# A nanobody against a DUF2132 domain-containing protein

Target sequence: MHHDPLHGVKLAEILTLLEKTLGWKTMGETLNINCFINHPRLKSSLTFLRKTPWARTKVEILYLKTFHAHHPATKKLVRNLIEQKKNNTPQKAPEADTFNWPNLKNK

Starting nanobody: QVQLVESGGGLVQVGGSLRLSCVVSGSGSVLLELGWYRQAPGKRREMVADISILGVAKYAGSVKGRFTISRDNAKKTSYLQMNNVKPEDTGVYYCRLDTLDDYWGQGTQVTVSS

Predicted starting complex, target first:
Amino acid sequence: MHHDPLHGVKLAEILTLLEKTLGWKTMGETLNINCFINHPRLKSSLTFLRKTPWARTKVEILYLKTFHAHHPATKKLVRNLIEQKKNNTPQKAPEADTFNWPNLKNK
Amino acid sequence: QVQLVESGGGLVQVGGSLRLSCVVSGSGSVLLELGWYRQAPGKRREMVADISILGVAKYAGSVKGRFTISRDNAKKTSYLQMNNVKPEDTGVYYCRLDTLDDYWGQGTQVTVSS
Repeated sequence: MHHDPLHGVKLAEILTLLEKTLGWKTMGETLNINCFINHPRLKSSLTFLRKTPWARTKVEILYLKTFHAHHPATKKLVRNLIEQKKNNTPQKAPEADTFNWPNLKNK
Repeated sequence: QVQLVESGGGLVQVGGSLRLSCVVSGSGSVLLELGWYRQAPGKRREMVADISILGVAKYAGSVKGRFTISRDNAKKTSYLQMNNVKPEDTGVYYCRLDTLDDYWGQGTQVTVSS
């Protein structure tokens, strides 16, 4: 059974700690998340992250690399979060659908 | 784009000291983990030291007590102070930036002579 540094930690706590440590601007530039740059507020940022799995995953990775860089579980957790992000990202539009090019990633 | 430039390498006598520097440029994002790796001829690249943005350092066992990593966040620079060097410390030393992406410098040669 693995105890890890994300266990029992709420997203609001993660965001609060990151903001106090790095600041909104640094977070937005590092993660490429505009709502952390443009008029950032804790509640609206939480709402965005709860609706946006790729962004939440980036925030969790940033948290781990900021506060738990040397924790034995961090490398594995980051790898799992990257894999989780791939599985939760919408698949590319089917390449077999020739009348519509919604994407190599949803046109 | 992001560039990592090492400096301070060269020839040093056994038991001597040398200080390596790595300057990061072209990054608009925070430098999370800065590290130093080395590669001796015929060997794999190995971790020497790294330091988190919070200043927490980690060292390879072979260099503990002799090497010290530090960082200056304002200058976007990491330093590796190498004291009491040994012949086995000879190799090419690479700076690493571990942020959301992974970046490496081109390396600086350190040669320990008797």

The site is mostly helical, taking in target residues T21, L22, T26, T30, L31, K58, I61, L62 and K65 to F67, with A69 and H70 in a loop. Numbering is sequential along each chain, with no antibody scheme. All structures and effects here come from comparing computed models, and none is measured. Mutations are always in the nanobody, and each candidate is compared with the parent, the best design so far.

## CDR3 and the CDR2 loop

Candidate 1 pairs A57G in CDR2 with L100M in CDR3. A57 grazes target H70, while L100 packs against target T30, L31 and I61. Predicted affinity increases, and this becomes the parent. G57 still only grazes H70, but M100 trades T30 for target K58 and L62. The longer, flexible methionine may fit these helices better, though neither mutation is tested alone.

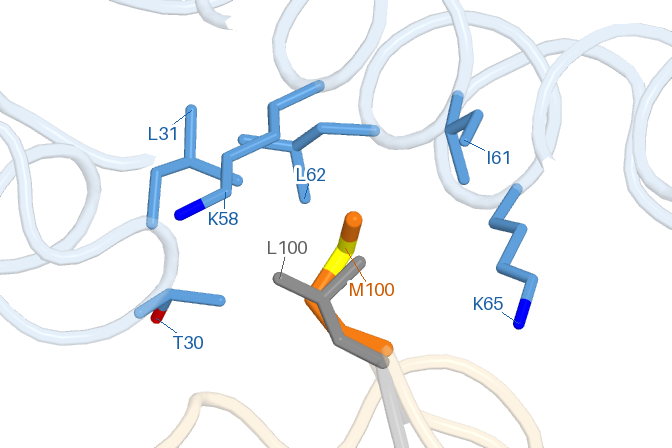
L100M beside target T30, L31, K58, I61, L62 and K65, with the old side chain gray, the new one orange and target residues blue. These views use one predicted model apiece and draw its polar contacts as dashes; the description keeps to bonds found in a majority of the models.

## The helical face and the H70 edge

Candidate 2 combines V30L and L54Y. V30, in CDR1, rests on target T26 and T30, with a backbone hydrogen bond to T30. L54, in CDR2, lies against target F67. Predicted affinity falls sharply. L30 reaches target L22 but lacks the hydrogen bond, and Y54 keeps F67. Nanobody S29 and I53 lose their packing, and L32 moves from target L62 to T66, suggesting that the bulkier residues shift both loops.

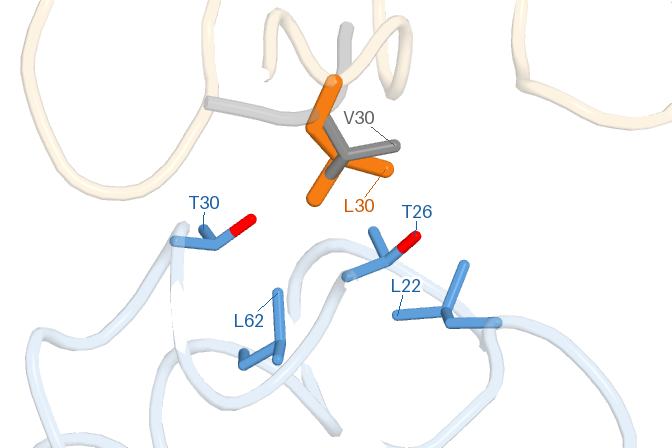
V30L with target L22, T26, T30 and L62.

Candidate 3 carries K58G alone, removing a CDR2 lysine that packs against target H70. Predicted affinity decreases. G58 makes a backbone hydrogen bond to H70, which apparently does not repay the lost packing in this parent.

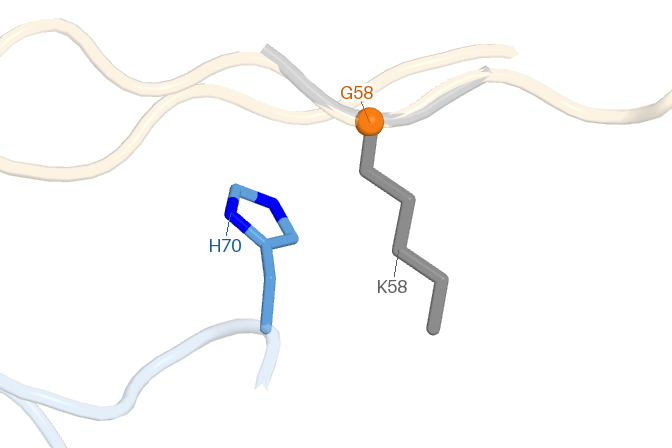
K58G near target H70, with the old binder laid onto the new pose.

Candidate 4 has L54F, at the contact with target F67, and T99V, at a CDR3 residue whose backbone hydrogen-bonds to target K65. Predicted affinity falls. F54 adds target T21 and V99 keeps the backbone bond, but CDR1 loses its hydrogen bond to target T30 and some packing on T30 and L62. Those losses may outweigh the gain.

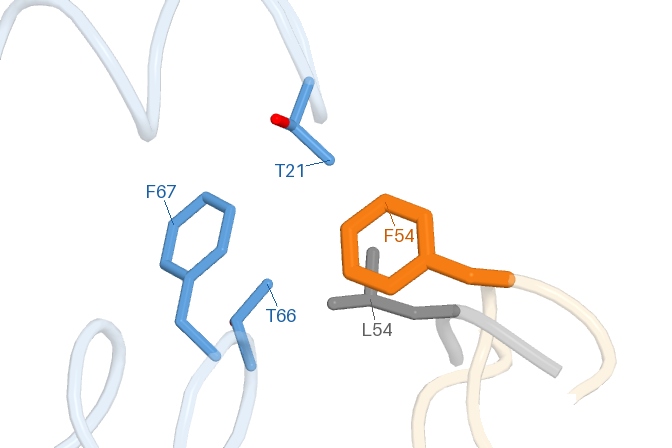
L54F with target T21, T66 and F67.

Candidate 5 brings together L32Y and I51T. L32, in CDR1, sits against target L62 and K65, whereas I51 has no consistent target contact. There is a large decrease in predicted affinity. The model cannot place this nanobody reliably, so contacts offer no explanation. Tyrosine could crowd the helix, or threonine could unsettle CDR2.

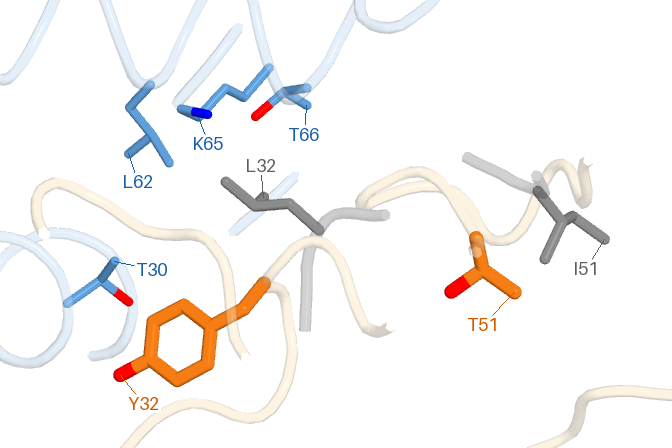
L32Y and I51T, shown with target T30, L62, K65 and T66.

Candidate 6 isolates T99V, at the backbone bond to target K65. Predicted affinity decreases. That bond survives, but the one from nanobody V30 to target T30 disappears. Replacing threonine's hydroxyl with a methyl may therefore act indirectly, through the position of CDR1.

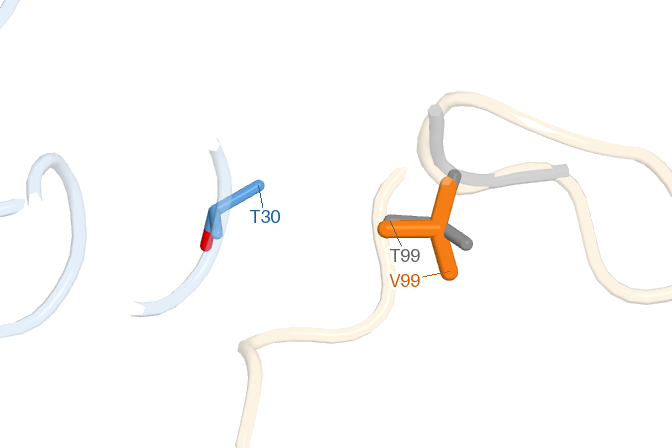
T99V and target T30, with the old binder laid onto the new pose.

In candidate 7, V30H replaces the valine on target T26 and T30, and I53Y replaces a CDR2 isoleucine on target T66. Predicted affinity falls. H30 keeps the packing and Y53 also reaches target L22, yet the backbone bond to T30 and the nanobody's S29 contact are gone. The two rings may seat less well than the branched aliphatic chains.

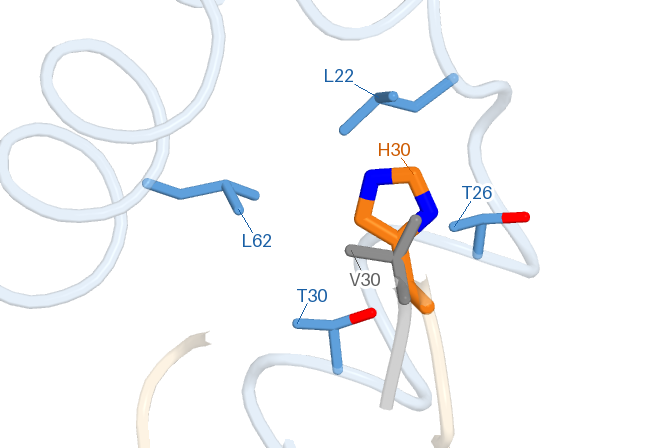
V30H with target L22, T26, T30 and L62.

Candidate 8 is D50G, in CDR2. D50 hydrogen-bonds to target H70 in the starting design but only brushes it in this parent. Predicted affinity is essentially unchanged, and the parent stays. G50 is equally peripheral, so the aspartate probably contributes little here.

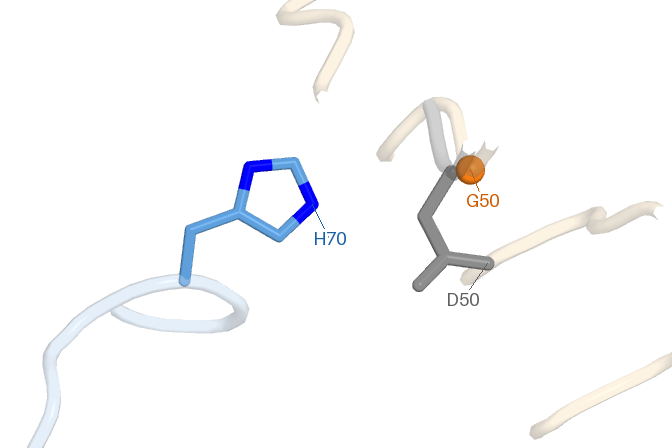
D50G beside target H70.

Candidate 9 combines S29A, V30I and S52N. S29 touches target T30, V30 holds T26 and T30, and S52 in CDR2 skims target A69 and H70. Predicted affinity falls steeply. No dependable pose emerges, leaving the cause unresolved among the three.

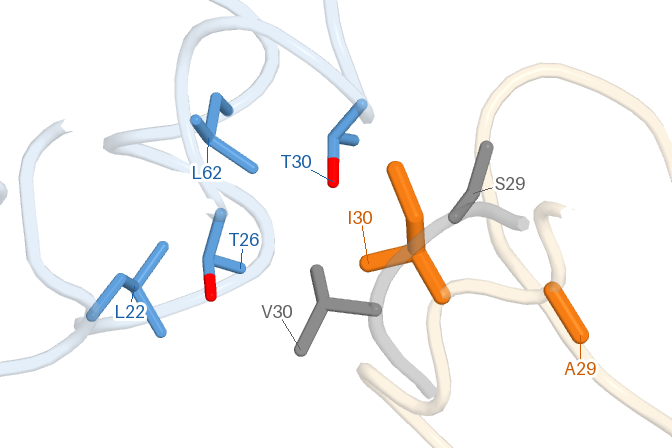
V30I and S29A near target L22, T26, T30 and L62, with the variant laid onto the earlier design's pose.

Candidate 10 pairs L54Y, against target F67, with G57N, at the fringe of target H70. Predicted affinity decreases greatly. Y54 still meets F67, while N57 makes no lasting contact. The contacts say little about why, although tyrosine may fit poorly or the loop may need glycine's backbone freedom.

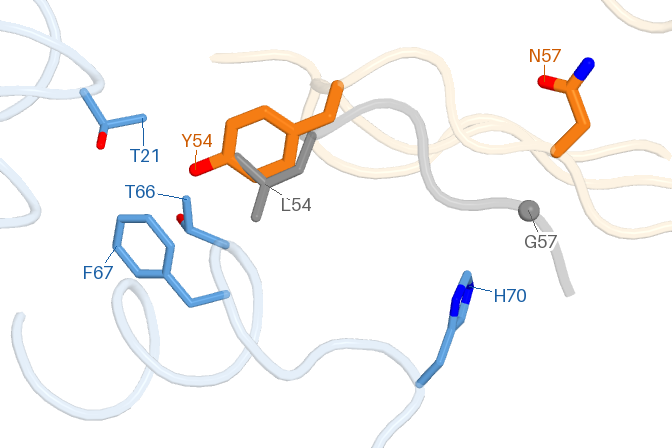
L54Y and G57N with target T21, T66, F67 and H70.

Candidate 11 reverses the charge packed against target H70 with K58E, and adds T99V at the backbone bond to target K65. Predicted affinity falls a long way. E58 both packs and hydrogen-bonds with H70, and V99 keeps its bond. However, CDR1 loses the S29 contact and V30 hydrogen bond at target T30, along with L32's packing on K65. This weakened grip may matter more than the new bond.

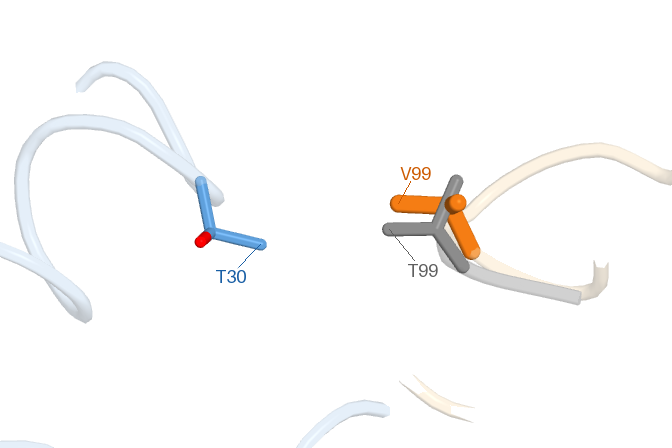
T99V, shown with target T30.

Candidate 12 carries V30I, L54F and K58G, whose original residues contact target T26 and T30, F67, and H70, respectively. The decrease in predicted affinity is large. I30 keeps the backbone bond to T30 but packs only on T26, F54 adds target T21, and G58 lets go of H70. Losing packing at both ends of the site is a plausible cause.

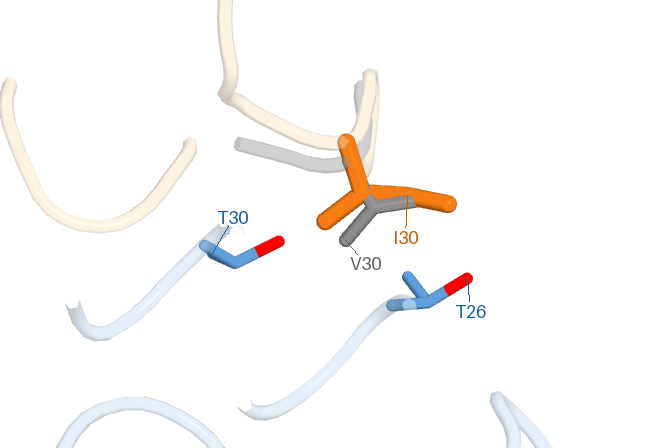
V30I with target T26 and T30, the old binder laid onto the new pose.

Candidate 13 tests S52N alone, where serine lightly touches target A69 and H70. Predicted affinity decreases. Asparagine touches the same residues just as lightly, so the contacts do not account for the change.

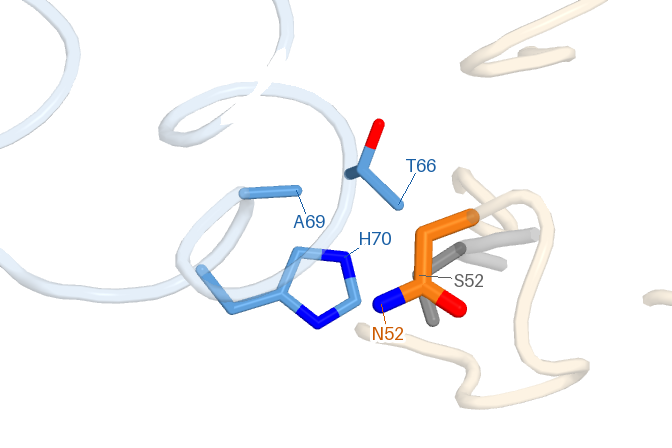
S52N near target T66, A69 and H70.

## CDR1 and CDR3 around K65

Candidate 14 combines V30I, E33I and K58G. V30 lies on target T26 and T30, E33 in CDR1 hydrogen-bonds to target H70, and nanobody K58 packs against the same histidine. Predicted affinity rises, and all three mutations pass into the new parent. I30 adds target L22, although its backbone bond and the S29 contact are lost. I33 packs on target K65 and A69, and G58 bonds to H70 through its backbone.

Isoleucine at 33 plausibly suits alanine and the aliphatic stem of lysine, while G58 supplies a polar partner for H70. E33I is a tempting explanation, since V30I and K58G also appear in candidate 12, but it is never tested alone.

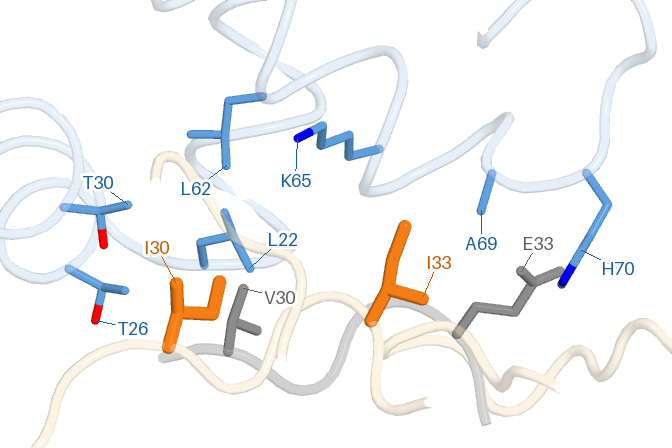
V30I and E33I with target L22, T26, T30, L62, K65, A69 and H70.

Candidate 15 applies T99V to this parent, again at the backbone bond to target K65. Predicted affinity increases, making this the parent. V99 keeps the bond and gains no contact, so the source of the benefit is unclear. The contrast with candidate 6 may arise because this parent has no backbone bond from position 30 to target T30 left to lose.

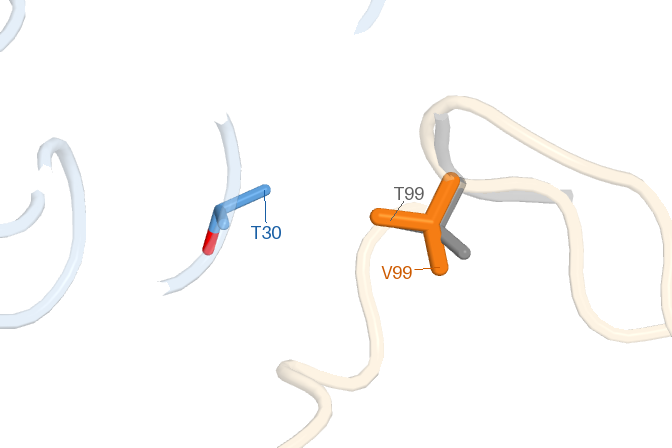
T99V in candidate 15, shown with target T30.

Candidate 16 has I30L, L32V and S52D. I30 rests on target T26 and T30, L32 spans target L62, K65 and T66, and S52 skims K65, T66, A69 and H70. Predicted affinity falls sharply. L30 reaches target L22 and D52 packs on H70, but V32 retains only K65 and nanobody L54 leaves target F67. Valine may be too short to bridge the helix, though the other mutations could share the cost.

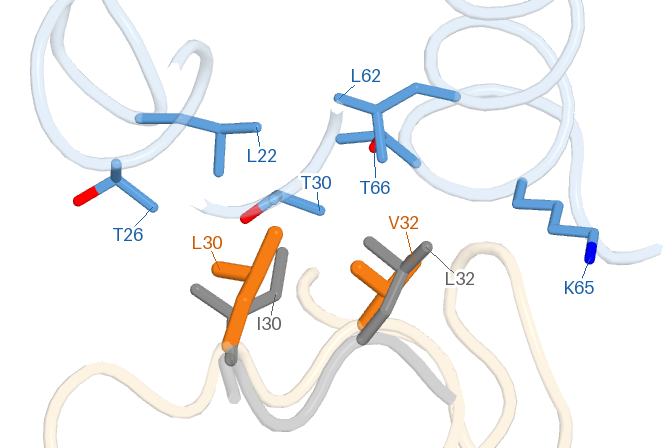
I30L and L32V with target L22, T26, T30, L62, K65 and T66.

## The whole interface

Candidate 15 is the best design, carrying V30I, E33I, A57G, K58G, T99V and L100M. Its interface is confidently modelled, and its predicted affinity is far higher than that of the starting nanobody.

Final sequence: QVQLVESGGGLVQVGGSLRLSCVVSGSGSILLILGWYRQAPGKRREMVADISILGVGGYAGSVKGRFTISRDNAKKTSYLQMNNVKPEDTGVYYCRLDVMDDYWGQGTQVTVSS

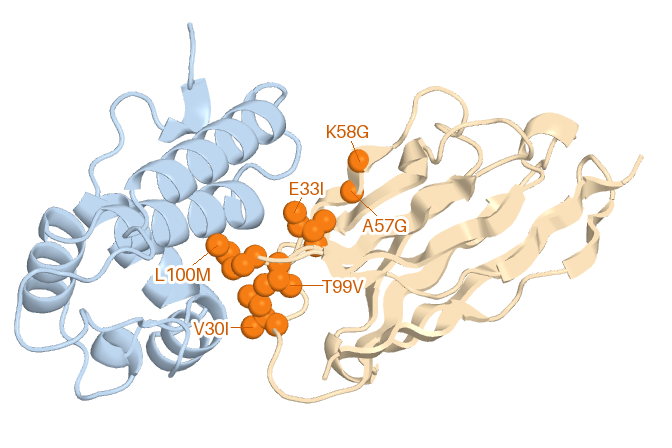
The final complex, with the target pale blue, the nanobody pale orange and side chains that differ from the start as orange spheres.

The predictions favor aliphatic side chains across the target's helices: I30 on T26 and T30, L32 on L62, K65 and T66, I33 on K65 and A69, I53 on T66, L54 on F67, and M100 on L31, K58 and I61. Polar contacts gather at two target residues. K65 takes a salt bridge from nanobody D98 and a backbone hydrogen bond from V99, while H70 hydrogen-bonds with nanobody D50 and the backbone of G58.

They also favor keeping serine at 52 and leucine at 32, and avoiding aromatic rings at 30, 32, 53 and 54, although those rings appear only alongside other mutations. An added contact is a poor guide when CDR1 loses its grip elsewhere. G58 and V99 belong with I30 and I33, since each lowers predicted affinity when introduced alone into the earlier parent.